# Changing a nanobody against a probable nicotinate-nucleotide adenylyltransferase

Target, a probable nicotinate-nucleotide adenylyltransferase from Gammaproteobacteria: MFAHRSNTTSQLTSATGILGGTFDPIHFGHLRTALDIRQGLGLHEIRILPCHIPGHRASPIEKTEHRLEMIRLAIDDEPGLLLDPRECEKDQTSYTVHTLLEMREELGPDHSICLIMGMDSFCTLPHWHRWQEILTLCNIIVAHRPGSHFGTQVPLSSLLSRCRISHPSMLLEQPAGGIWMQHATNIAISSTQIRQLISQRKSARYLLPDAVWNYIQANQLYQFNSLK

Starting nanobody, numbered sequentially along the chain: QVQLVESGGGLVQAGDSLRLSCAASGLISSFGIMGWFRQAPGREREFVASINWSGSTVYGTDSVKGRFAISRDNAKNTMYLQMNSLKPEDTAVYYCAAEDRVGPPEDFEYWGQGTQVTVSS

Computed backbone of the complex, before any changes:
């Protein structure tokens, strides 16, 4: 129903955030980042978008199925978080520009697509395949820790001077081209720490949802022997 | 499983040079990115430099770019940071990091334990 239009209503229905990563496993650091950004910026949805793990890393195919299931369990009760498995359904590692092209085709030219990344990843943006096209396809949200000094040591200072937006509402008003620096609570949890705890036969409880922890135990994931 | 081990840190005088090394085991990917980060006491971790498999580089600031050079020996699975004209403000723990894929991970996946660099005036 569109009996009364407001910019606020259009903004709420037309913006999708993308949080990429390995999610091996997904944990509260990922989940809080996604939820804080969705709620704080008014995005309609956040898509959790796990990457393909290359087969030449002696990883079994079951790891992809397990990563996907752990994500499903983790977001089951949160309606604004969705799983987008498209990169995992490919037979090779996807370039982000190609994933964004697919998303733009799916969502249309006027839908705001917001690529979410951390500061460390943002600094490496010039390494990415066809990286200069990324802002033609999406906005970028850089989730960073309070007190970070972006303005003096960011390797992309020229890009920021042209594209950094001054107010987050602009993310809902344009389909692409803006960079927003979002202050987010950074929870010091990593998938590597979780895998290390489990390999040492220590509990990972309280670092990720109970459903995910129960799944890890039931399937004996990340056990000491499996890491050898 | 990837392990990263830094070496080459130490105590030097302002104006000196140091070369840091980061040996990686268990991982080689043509999509991989390796990088150096540093953290001084009481400050947030900051990006120093990164390098991809093909040798393309990114530097954190113009000051670092003019004094530091990142390089990579893919045959030895080792990354280097040549630090010239060191200043007291370069004092920090330097961390090696690596990522096995190209694109936006929210964090680098693998981190070393760090090596201390101290520059006295």

All structures and binding effects here were computational predictions, not experimental measurements.

## E109Q

In the nanobody's CDR3, E109 formed a salt bridge with target R195 and a backbone hydrogen bond to T192. With glutamine there, predicted binding was weaker than for the starting design. Q109 only grazed target T22, and losing both links together probably loosened this end of the loop.

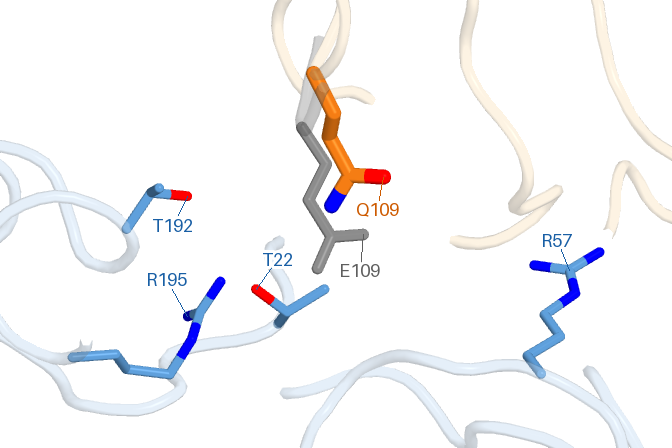
E109Q near target T22, T192 and R195, with the old side chain gray, the new one orange and target residues blue. Here and below, any dashes link polar atoms that lie close in one sampled model; some don't hold up in repeat predictions, and the text doesn't count them.

## R101S

CDR3 residue R101, which rested against target T22, became serine. The change was predicted to be harmful. S101 just brushed target C51 and was perhaps too short to replace arginine's packing, despite new framework contacts with target G151 and Q153.

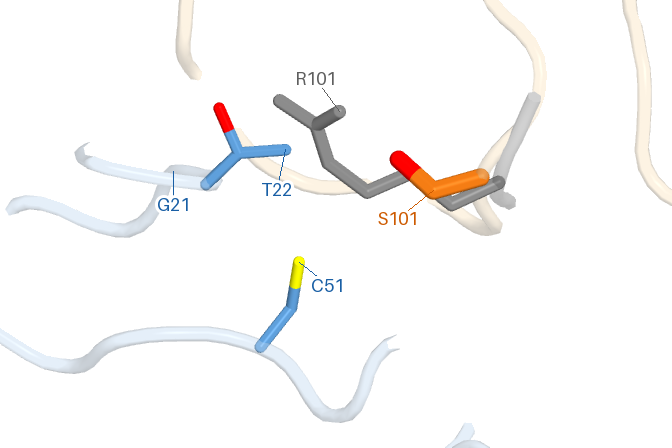
R101S with target G21, T22 and C51.

## F108V

Valine replaced F108, a CDR3 ring lying against target D120 and T124. Predicted binding became much weaker. The nanobody could no longer be placed reliably on the target, suggesting that the large ring had helped to seat it.

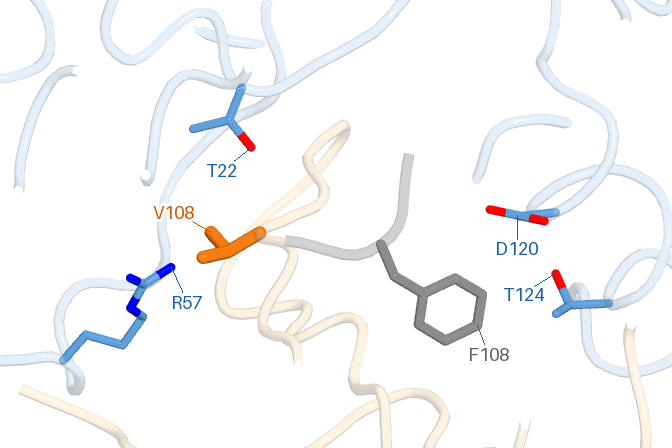
F108V laid onto the earlier design's pose, near target D120 and T124.

## S56D

S56 in CDR2 lay at the edge of contact with target H127. Aspartate was predicted to be helpful, and this design became the current lead. D56 also only skimmed H127. A carboxylate can pair well with histidine, but the contacts did not explain the gain.

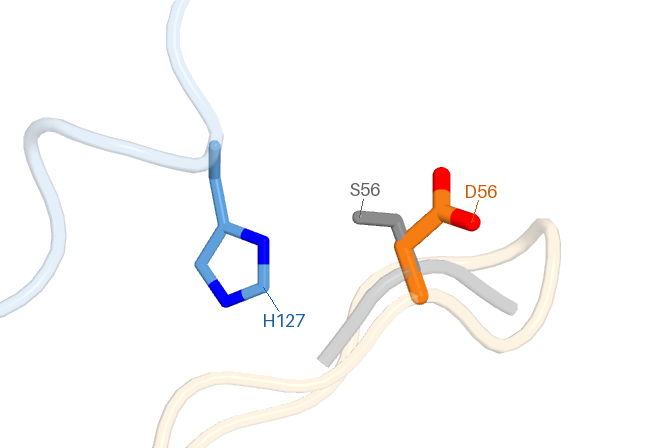
S56D beside target H127.

## D107H

Histidine replaced CDR3 residue D107, whose negative charge sat close to that of target D120. Predicted binding was weaker than for the current lead. H107 made only glancing contact with target D120 and S121. Removing an apparent repulsion was not enough, and the cause of the loss was unclear.

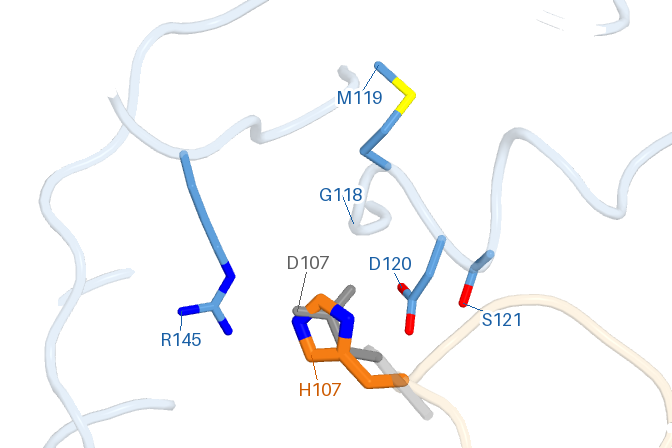
D107H near target D120, S121 and R145.

## P105A

P105 in CDR3 was nestled against target S121 and W128. Alanine gave stronger predicted binding and was carried forward with D56. The A105 backbone hydrogen-bonded to target S121 and to the backbone of G118, while nanobody G103 gained a backbone bond to S121. Unlike proline, alanine has a backbone NH and allows more conformations, which may have let the loop settle closer.

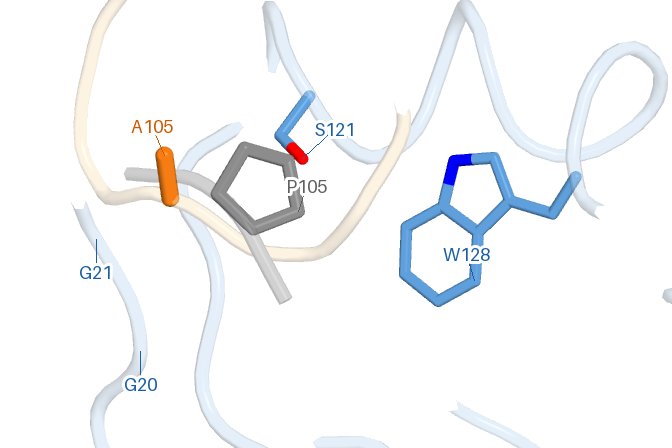
P105A among target G20, G21, S121 and W128.

## E106G

Next along CDR3, E106 pressed against target H30 and T33 and hydrogen-bonded to both. Changing it to glycine was predicted to be very harmful. G106 made a backbone bond to target S121, but nanobody G103 and P104 lost their backbone bonds to the target. The glutamate had probably anchored a loop that glycine left too flexible.

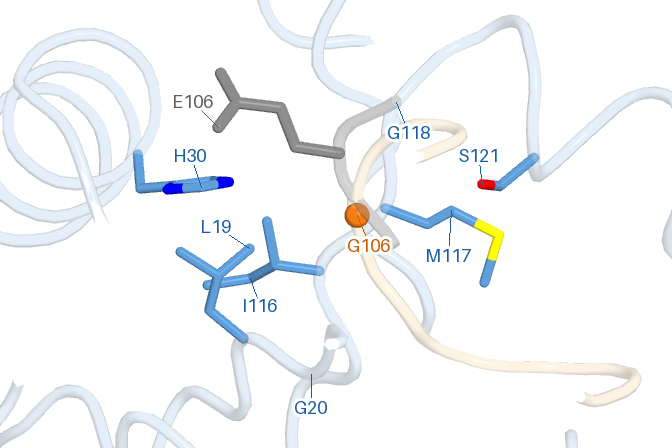
E106G near target L19, H30, G118 and S121.

## S29I

In CDR1, S29 touched target P54. With isoleucine in its place, predicted binding was much weaker. I29 found no lasting contact, and nanobody Q1 and P104 lost interactions too. The branched side chain may have shifted the fit, though the contacts did not fully account for so large a loss.

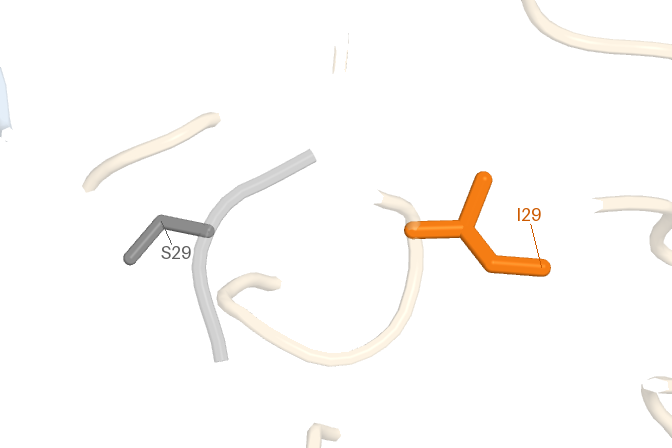
S29I with the old nanobody laid onto the new pose and no target residue close enough to draw.

## N52T+D100F

N52 in CDR2 became threonine and D100 in CDR3 became phenylalanine. They had made only marginal contact with target H127 and I53, respectively. Together the changes strengthened predicted binding, and both joined D56 and A105 in the current lead.

T52 packed against target H127, which nanobody D56 now hydrogen-bonded, and F100 lay against target I53 and I61. An aromatic ring plausibly suited those isoleucines better than a carboxylate, but neither change was tested alone, so neither could claim the credit.

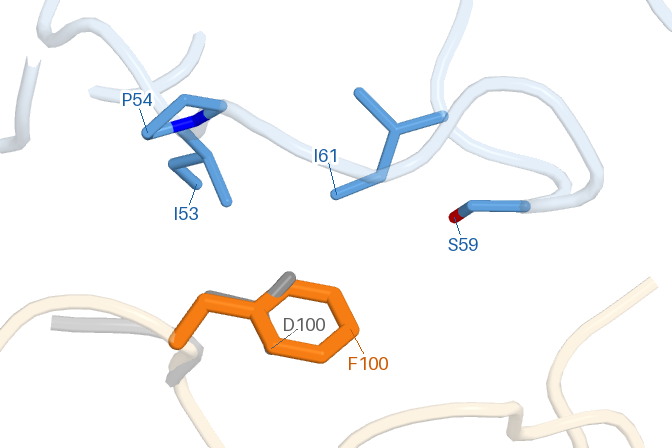
D100F near target I53, P54 and I61.

## F108L

Nanobody F108, still against target D120 and T124, was changed to leucine. The prediction was for much weaker binding. As with valine, no trustworthy pose emerged. Hydrophobicity alone seemed insufficient, pointing to a need for the ring's size or flat shape.

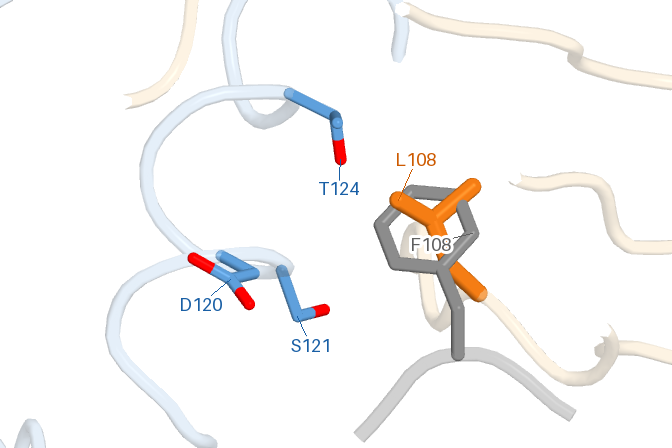
F108L laid onto the earlier design's pose, near target D120, S121 and T124.

## E109R

Nanobody E109 by now touched target T22 and D24, hydrogen-bonded to S191 and the D24 backbone, and formed a salt bridge with R195, although its charge lay near that of D24. Arginine was predicted to be harmful. R109 kept the backbone bonds to target T192 and R195 and formed a salt bridge with D24. However, it lost the S191 bond and put positive charge beside R195, which probably outweighed the gain.

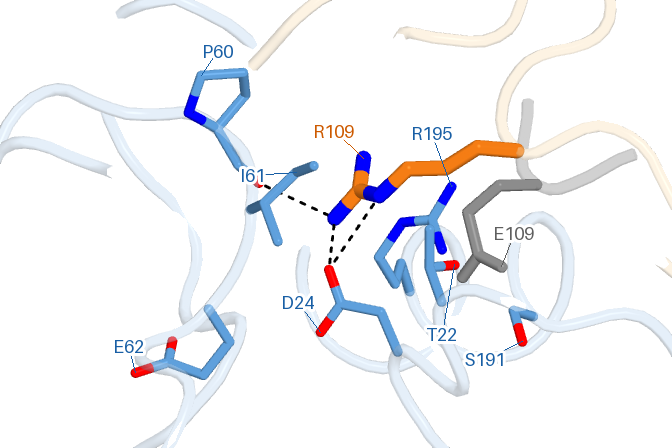
R109 replacing E109 among target D24, P60, I61, S191 and R195.

## Y110L

Y110 in CDR3 leaned on target R195. Leucine weakened predicted binding. L110 scarcely reached target T192 and R195, and likely could not match the broad surface that an aromatic ring offers an arginine.

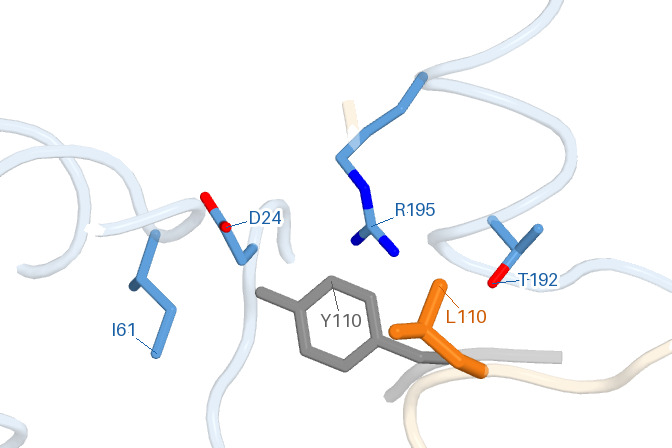
Y110L near target T192 and R195.

## I33V

CDR1 residue I33, in contact with target T124 and H127, was shortened to valine. This was predicted to be harmless but no improvement, so the current lead kept isoleucine. V33 only brushed H127, suggesting that the extra carbon contributed little.

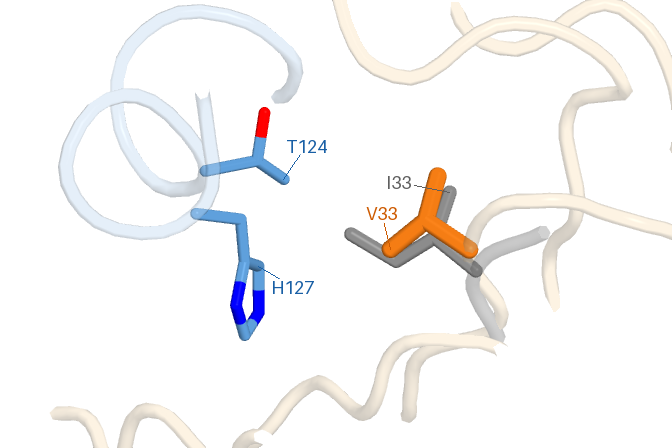
I33V beside target T124 and H127.

## I33G+T52D

Glycine replaced nanobody I33, which touched target T124 and H127, and aspartate replaced T52, which also touched H127. Predicted binding was much weaker for the pair. G33 made no stable contact, and although D52 still met H127, nanobody D56 lost its hold on that histidine. The missing side chain, a second acid near D56, or both could have been responsible.

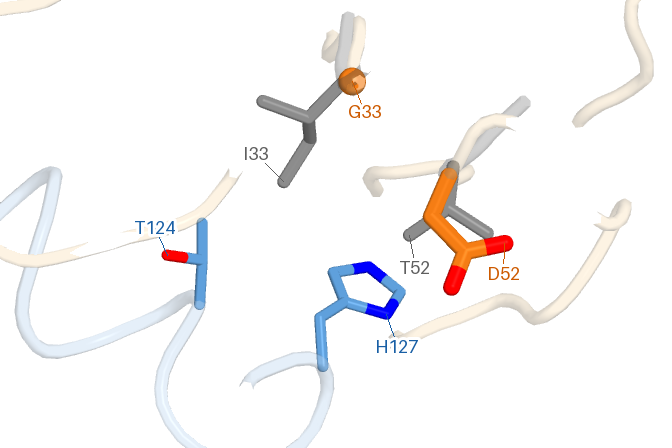
I33G+T52D around target T124 and H127.

## Y110K

Nanobody Y110, resting on target R195, was changed to lysine. Predicted binding again came out weaker than for the current lead. K110 brought a like charge near R195, and neighboring E109 and W111 lost hydrogen bonds to the target. Loss of the ring was the likely cause shared with leucine, with repulsion possibly adding to it.

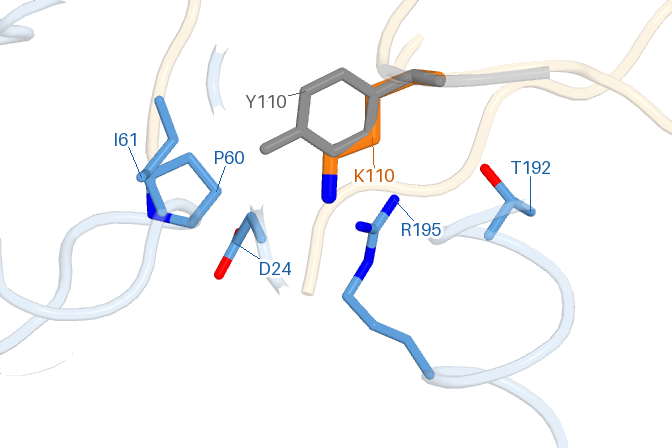
Y110K near target D24, T192 and R195.

## D56T+E109T

Threonine replaced both nanobody D56, which touched and hydrogen-bonded to target H127, and E109, with its network around target T22, D24, S191, T192 and R195. Predicted binding was about unchanged, and the pair was not kept.

T56 still bonded to H127. T109 retained the backbone bonds to T192 and R195, while nanobody Y110 gained a bond to target D24 and W111 packed against T192. The salt bridge thus seemed dispensable in this setting, although the two changes could have offset each other.

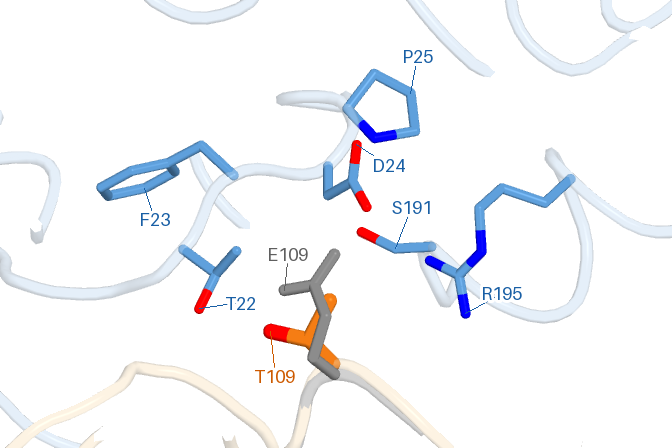
E109T near target T22, D24, S191 and R195.

## The final design

The best design carried N52T+S56D+D100F+P105A. Its predicted binding was much stronger than that of the starting nanobody, and its interface was modelled with confidence.

Final sequence: QVQLVESGGGLVQAGDSLRLSCAASGLISSFGIMGWFRQAPGREREFVASITWSGDTVYGTDSVKGRFAISRDNAKNTMYLQMNSLKPEDTAVYYCAAEFRVGPAEDFEYWGQGTQVTVSS

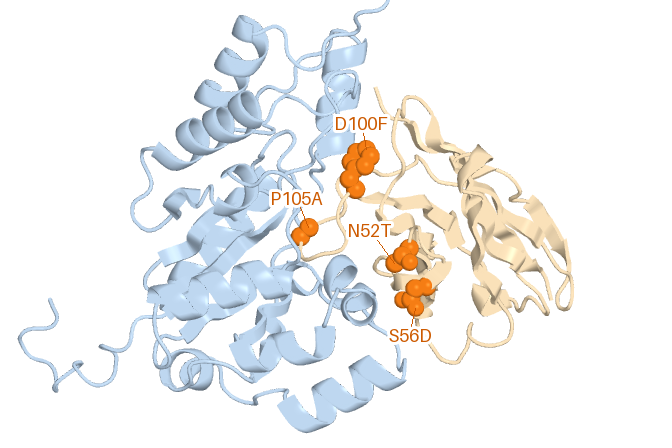
The final complex, with the target pale blue, the nanobody pale orange and side chains that differ from the start as orange spheres.

## What the predictions favored

CDR3 carried much of the interface. The predictions most clearly favored phenylalanine at nanobody position 108, against target D120 and T124, and glutamate at 106, against H30 and T33. They also preferred alanine to proline at 105, tyrosine at 110 beside target R195, and retaining R101 and D107. Position 109 suited glutamate, or threonine when paired with T56, both preserving backbone bonds near target T192 without adding positive charge.

Around target H127, the predictions favored a branched hydrophobic residue at nanobody position 33 and a small hydrogen-bonding residue such as aspartate at 56. T52 there and F100 against target I53 and I61 were supported as a pair.

The changes to avoid were aliphatic replacements for F108 or Y110, glycine at 106, isoleucine for S29, the I33G+T52D combination, glutamine at 109, and positive charge at 109 or 110 next to target R195.